An arginine in a surface loop of thioredoxin, the target here, offers a binder both a positive charge to pair with and a long aliphatic stem to lie against. The nanobody variants below are ranked against the site around it. Every structure and every effect on binding is a computational prediction, not a measurement.

Target sequence: MDELEAIRQKKMERLQTMTSGEVLVLDDNNLAETVREHPFVVLDCWAEWCGPCKMVAPVIEELAKEYAGRITFAKLNIDENTGTATKYRISAIPTMLVFRNGEMAGQIIGALPKNHIEQKLQEFM

Starting nanobody: QLQLVESGGGLVQAGGSMRLSCAASRNIEDNIVGWHRQAPGKQRELVAKIFVKLTLYADSVKGRFTISRDNTKNTVYLQMNSLKVEDTAVYYCAAEDMALNPDYWGQGTQVTVSS

Predicted starting complex, target first:
Amino acid sequence: MDELEAIRQKKMERLQTMTSGEVLVLDDNNLAETVREHPFVVLDCWAEWCGPCKMVAPVIEELAKEYAGRITFAKLNIDENTGTATKYRISAIPTMLVFRNGEMAGQIIGALPKNHIEQKLQEFM
Amino acid sequence: QLQLVESGGGLVQAGGSMRLSCAASRNIEDNIVGWHRQAPGKQRELVAKIFVKLTLYADSVKGRFTISRDNTKNTVYLQMNSLKVEDTAVYYCAAEDMALNPDYWGQGTQVTVSS
């Protein structure tokens, strides 16, 4: 596969991921690439011991389906990915990191209902 | 590629209402679409944005203006109520795939509010 075909194949896979409506599972190794390749990313930072994180997870799944092809929702376990936790100084969970065009634009802290998450996302448009 | 055509502008008396339309040449469901305006001697300013069901308004128009869309017509609307002389401007429709810098602009439509 030549270099141009490899580039086309990677772009096709990214488009399929963006439109699937699934929550991506990210780690320290793939976060940077995902943020570069997806123009609007919301990363749910969680841990197994976090009860409120489990309450927000289905809300994130609902948002991912509703915003498929427009906003990319992902999740990352901070106990298994201490590099990300350190880099972004995550001190409370659940915390959603918001990325726009490859850069961190801000964060949404706490277990919030869907409409509150949407209200805060309007600030990152 | 993407063409935006504004319509609905004109002359209206203060306190009146007007609806602007922005017709897109293709589907814009995946775009952030916004209205901007430029009054004489002033810099262009954001009026409102819509993205999916998310909306954002300038403080100066909150409660008076409503942005909406009809995806079956590839059209975004700006309903302007309780118009003031200060709303007099050329209104531009803009669309982008990225939230911060609009990529496509219409030619603008003049709105003039008379006292």

Numbering is sequential along each chain and follows no antibody scheme. The arginine, R70, forms a salt bridge with binder D30 in CDR1. From CDR2, F51, V52 and L54 cover a patch that includes target F40, Y67, I71 and M125, while M98 in CDR3 rests on target P39. Each round modifies the current lead, initially this starting design.

## Round 1: positions 51 and 99

With F to W at position 51 and A to V at position 99, the nanobody is predicted to bind much more weakly. Binder F51 sits among target F40, R70, I71 and M125, whereas A99 has no stable partner. The variant cannot be placed reliably, so crowding by the larger indole is only an inference.

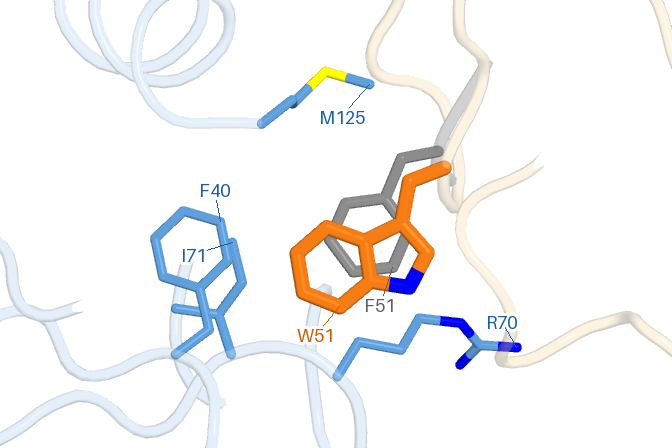
F to W at position 51 beside target F40, R70, I71 and M125, with the old side chain gray, the new one orange and target residues blue. Each close-up shows one of several predicted models, with close polar atoms joined by dashes; the text follows the consensus of the predictions, so the two can differ.

## Round 2: positions 98 and 99

Substituting M to F at position 98 and A to Y at position 99 weakens predicted binding. F98 keeps target P39 and adds F40 and R70, and Y99 reaches target L15 and M18, but binder I32 leaves target M125. Added contact in CDR3 may come at the expense of fit elsewhere.

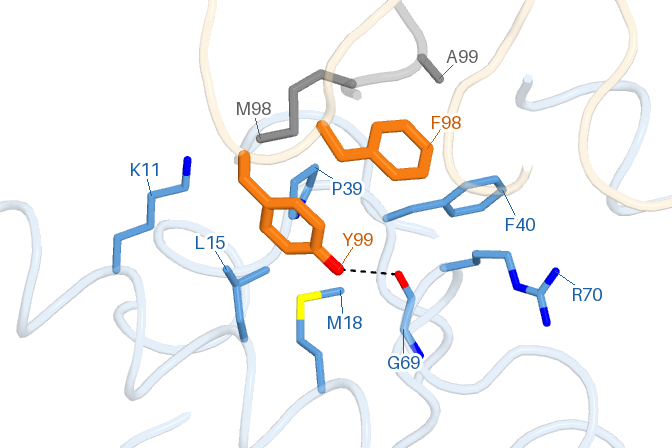
M to F at position 98 and A to Y at position 99 near target L15, M18, P39 and F40, with the old binder overlaid on the new pose.

## Round 3: positions 51 and 55

F to Y at position 51 with T to S at position 55 gives much weaker predicted binding. No dependable complex emerges. Serine could in principle preserve the backbone hydrogen bond from T55 to target Q122, so suspicion falls on the tyrosine hydroxyl entering largely nonpolar surroundings.

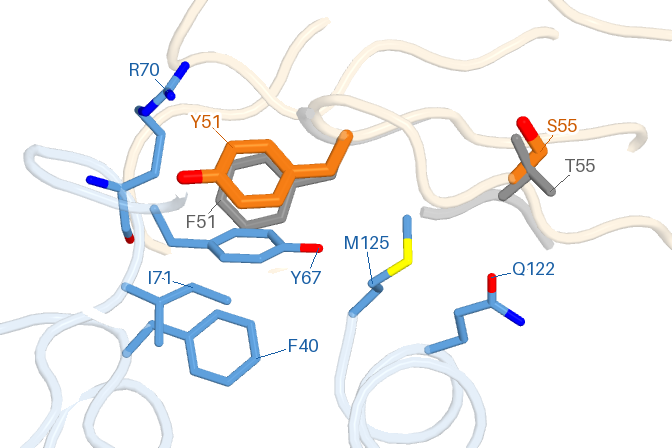
F to Y at position 51 and T to S at position 55, overlaid on the earlier pose near target F40, R70 and Q122.

## Round 4: positions 32 and 54

A variant carrying I to L at position 32 and L to F at position 54 is expected to bind far more weakly. In the current lead both residues touch target M125, and L54 also meets Y67, E118, L121 and Q122. Either new shape might disturb this packing, but the variant's placement is uncertain.

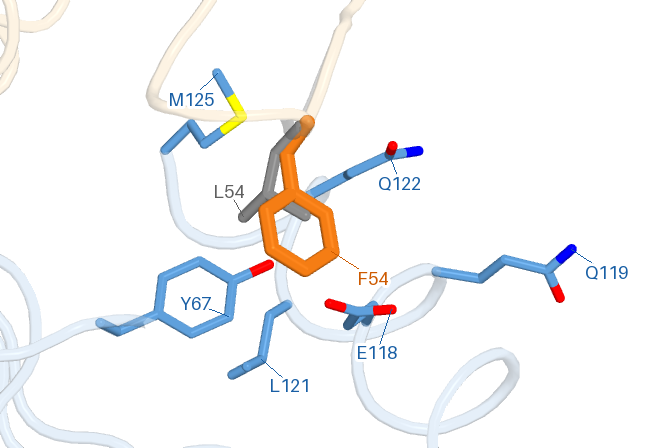
L to F at position 54, overlaid on the earlier pose near target Y67, L121 and M125.

## Round 5: positions 56 and 102

With L to K at position 56 and P to E at position 102, the nanobody is predicted to bind more tightly and becomes the current lead. L56 only grazes target Q122, and K56 brushes E123 and M125 as well. Neither residue at position 102 holds a steady contact. Lysine may benefit from the acidic E123, but the contacts explain little.

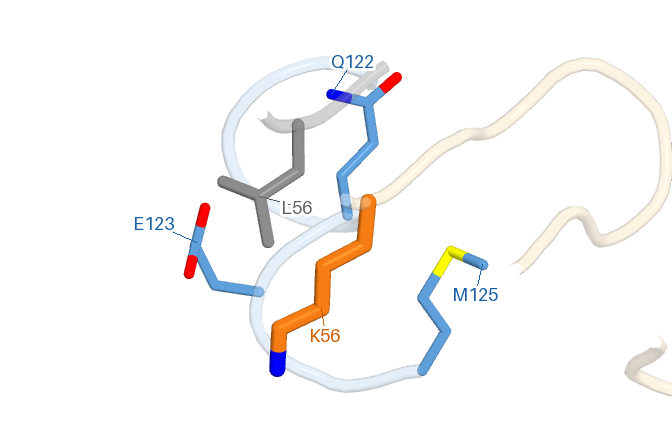
L to K at position 56 beside target Q122, E123 and M125.

## Round 6: positions 51 and 53

Predicted binding is much weaker after F to Y at position 51 and K to E at position 53. Binder K53 forms salt bridges with target E66 and E118, which a glutamate would probably repel. No reliable structure confirms this, and the tyrosine is a suspect too.

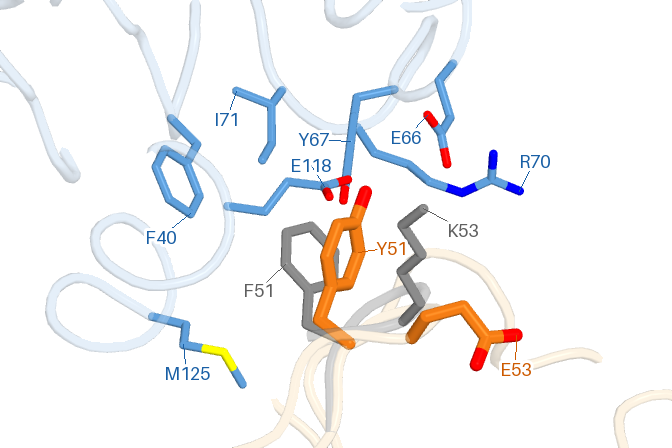
F to Y at position 51 and K to E at position 53, overlaid on the earlier pose near target F40, E66, R70 and E118.

## Round 7: positions 30 and 100

D to G at position 30 with L to R at position 100 leaves predicted binding about the same, and neither is kept. Glycine gives up the salt bridge to target R70, while position 100 has no consistent partner before or after. That bridge may be dispensable, unless the new arginine compensates.

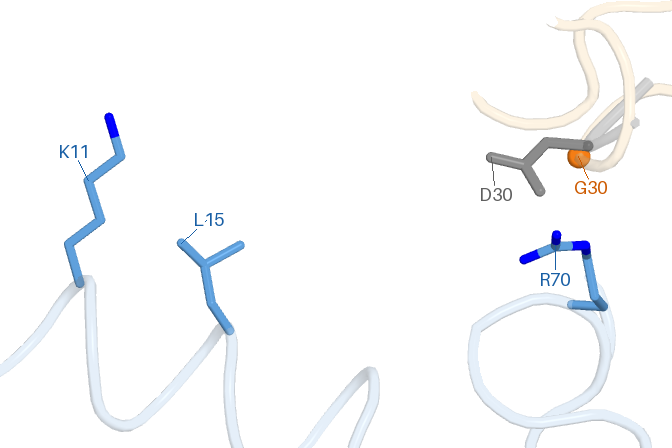
D to G at position 30 with target K11, L15 and R70.

## Round 8: positions 54 and 56

Combining L to F at position 54 with K to Y at position 56 yields a design predicted to bind more weakly. F54 retains the leucine's neighbors and adds target L121, Y56 only skims M125, and CDR3 gains backbone hydrogen bonds to target R14. Binder K53, however, loses its bridge to target E66, which together with the removed charge may outweigh those gains.

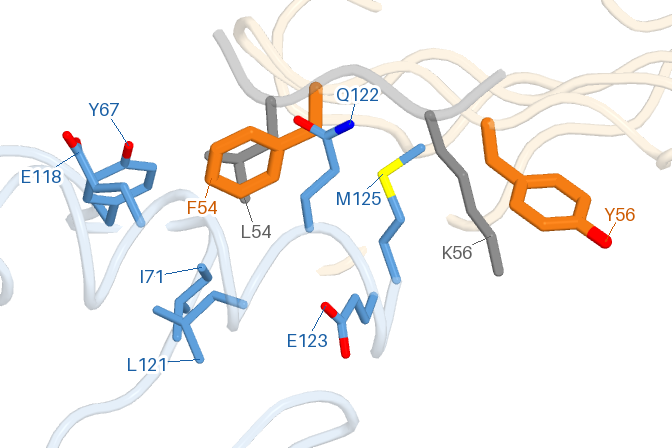
L to F at position 54 and K to Y at position 56 near target Y67, L121, E123 and M125.

## Round 9: positions 51 and 54

F to Y at position 51 and L to M at position 54 sharply weaken predicted binding. Y51 keeps the ring's contacts and hydrogen bonds to the backbone of target R70. M54 gains target L121 but abandons Y67 and E118, and binder K49 releases target M125. The new bond apparently cannot repay these losses and the likely cost of burying a hydroxyl.

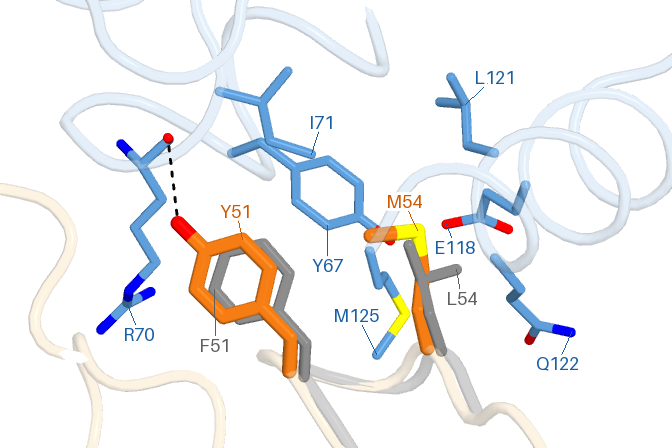
L to M at position 54 and F to Y at position 51 among target Y67, R70, E118 and M125.

## Round 10: positions 49 and 53

After K to Y at position 49 and K to L at position 53, the nanobody is predicted to bind far more weakly. K49 hydrogen bonds to the backbone of target M125, and K53 pairs with target E66 and E118. Removing both amines plausibly costs these anchors, although no trustworthy pose is available.

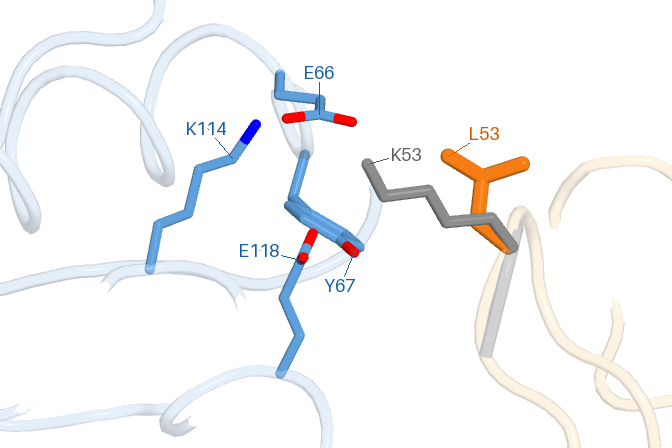
K to L at position 53, overlaid on the earlier pose near target E66, Y67, K114 and E118.

## Round 11: positions 32 and 54

Pairing I to L at position 32 with L to Y at position 54 makes computed binding much weaker. Binder I32 now merely grazes target R100, while L54 lies against Y67, E118, Q122 and M125. The complex is unresolved, as in round 4, and the ring's effect cannot be separated from that of L32.

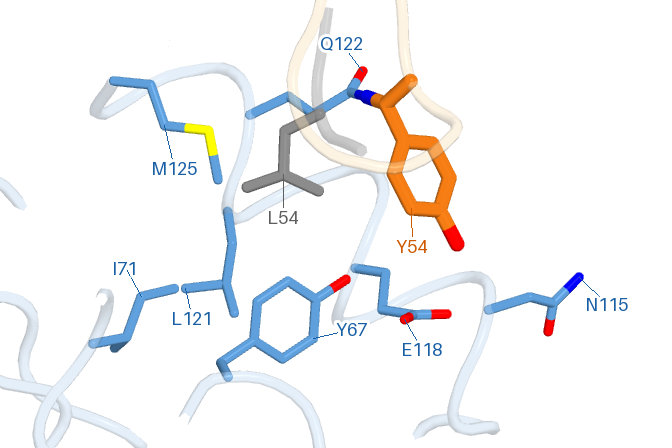
L to Y at position 54 beside target Y67, E118, Q122 and M125.

## Round 12: positions 51 and 99

A variant carrying F to L at position 51 and A to R at position 99 is predicted to bind more tightly, and both substitutions are kept. L51 loses target F40 but retains R70, I71 and M125. Where A99 hardly reaches target R14, R99 makes a backbone hydrogen bond to it and rests on T19. Binder K56 also gains a hydrogen bond to the M125 backbone. Either an easier fit or the longer reach of CDR3 could be responsible.

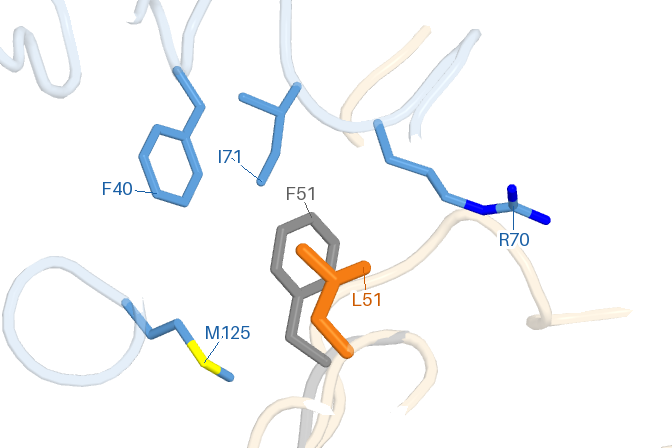
F to L at position 51 among target F40, R70, I71 and M125.

## Round 13: positions 51 and 98

L to F at position 51 with M to F at position 98 greatly weakens predicted binding. F51 regains target F40, but F98 lacks the methionine's contact with R70. Binder E29 also loses its backbone hydrogen bond to R70, and N101 leaves target P39. Two rigid rings may compete for room around F40.

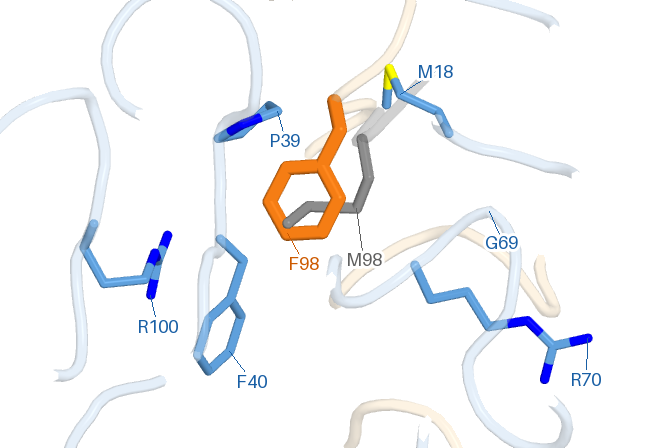
M to F at position 98 near target P39, F40 and R70.

## Round 14: positions 30 and 49

The design with D to Q at position 30 and K to I at position 49 is expected to bind much more weakly. Its pose is undetermined. Since round 7 tolerates losing the bridge between D30 and target R70, the likelier cause is the removal of K49 from its place against target M125.

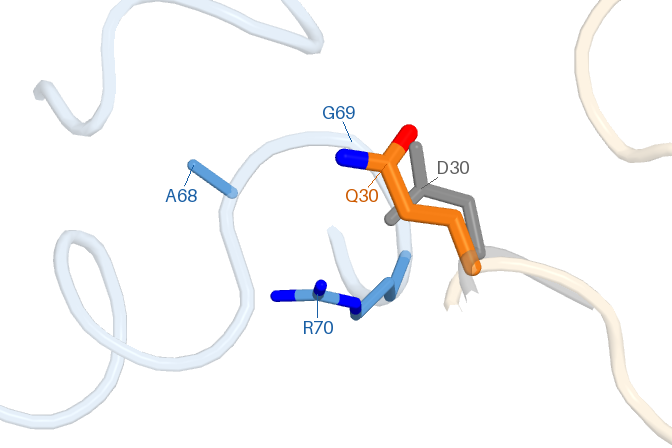
D to Q at position 30, overlaid on the earlier pose near target A68, G69 and R70.

## Round 15: positions 55 and 99

Predicted binding is tighter after T to R at position 55 and R to Y at position 99, and this variant becomes the current lead. R55 preserves the backbone hydrogen bond to target Q122. Y99 exchanges target R14 and T19 for M12, L15, Q16, H38 and P39, hydrogen bonding to H38, while binder I32 and L51 regain M125 and F40, respectively. A ring with a polar tip seems suited to this mixed surface. The same tyrosine sits differently in round 2, so its value probably depends on its neighbors.

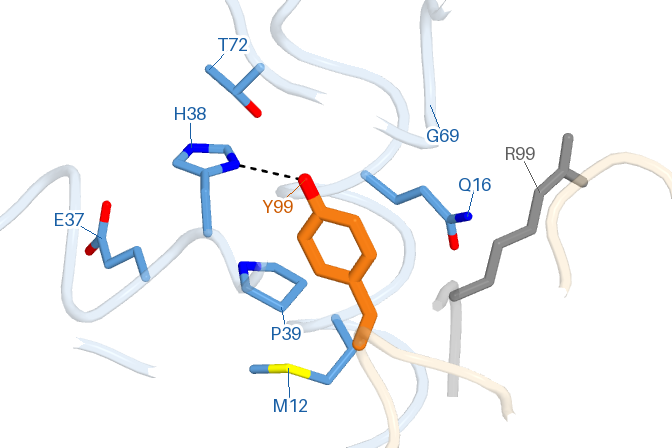
R to Y at position 99 beside target M12, Q16, H38 and P39.

## Round 16: positions 51 and 52

With L to I at position 51 and V to Y at position 52, the nanobody is predicted to bind far more weakly. I51 trades target F40 and I71 for M125. Y52 keeps target Y67 and R70 and adds a hydrogen bond to E66, but binder I32, L54 and M98 lose M125, L121 and R70, respectively. Altered branching or added bulk may unseat the surrounding interface.

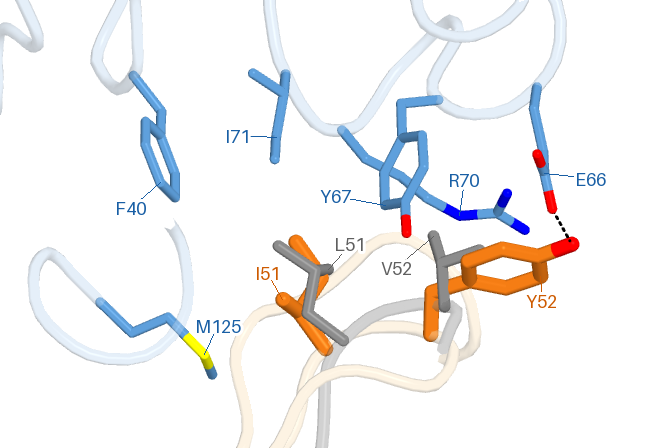
L to I at position 51 and V to Y at position 52 near target F40, E66, Y67 and R70.

## What the site asks of a binder

The best design is that of round 15, predicted to bind far more tightly than the start. It carries the new residues L51, R55, K56, Y99 and E102.

Final nanobody: QLQLVESGGGLVQAGGSMRLSCAASRNIEDNIVGWHRQAPGKQRELVAKILVKLRKYADSVKGRFTISRDNTKNTVYLQMNSLKVEDTAVYYCAAEDMYLNEDYWGQGTQVTVSS

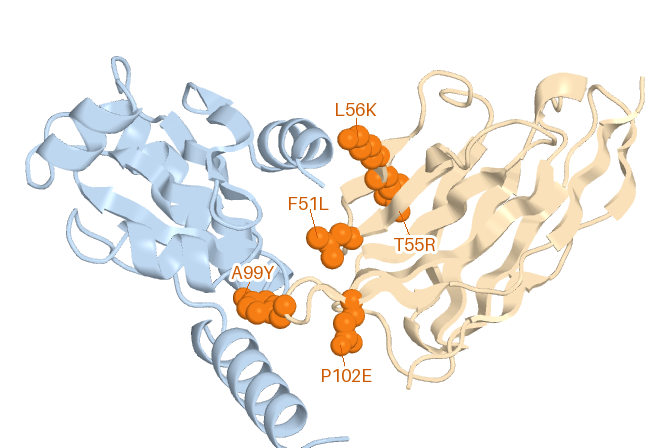
The final complex, with thioredoxin pale blue, the nanobody pale orange and side chains that differ from the start as orange spheres.

The predictions favor an aliphatic core of binder L51, V52 and L54 over target F40, Y67, R70, I71 and L121. In CDR3 they favor flexible M98 against target P39, F40 and R70, with Y99 between the first helix and H38. Around this core, the preferred designs keep lysines at position 53, facing target E66 and E118, and at position 49, beside M125. Acidic E29 and D30 pair with target R70, although D30 appears replaceable, and binder E96 pairs with target R100. Position 55 holds its backbone bond to target Q122 as either threonine or arginine.

The predictions disfavor variants with tryptophan, tyrosine or isoleucine at position 51, rings at 52, 54 or 98, methionine at 54, leucine at 32, or loss of K49 or K53. Because every substitution is tested with a partner, these preferences remain inferences. Together they suggest that a new contact is worth having mainly when the surrounding interface stays seated.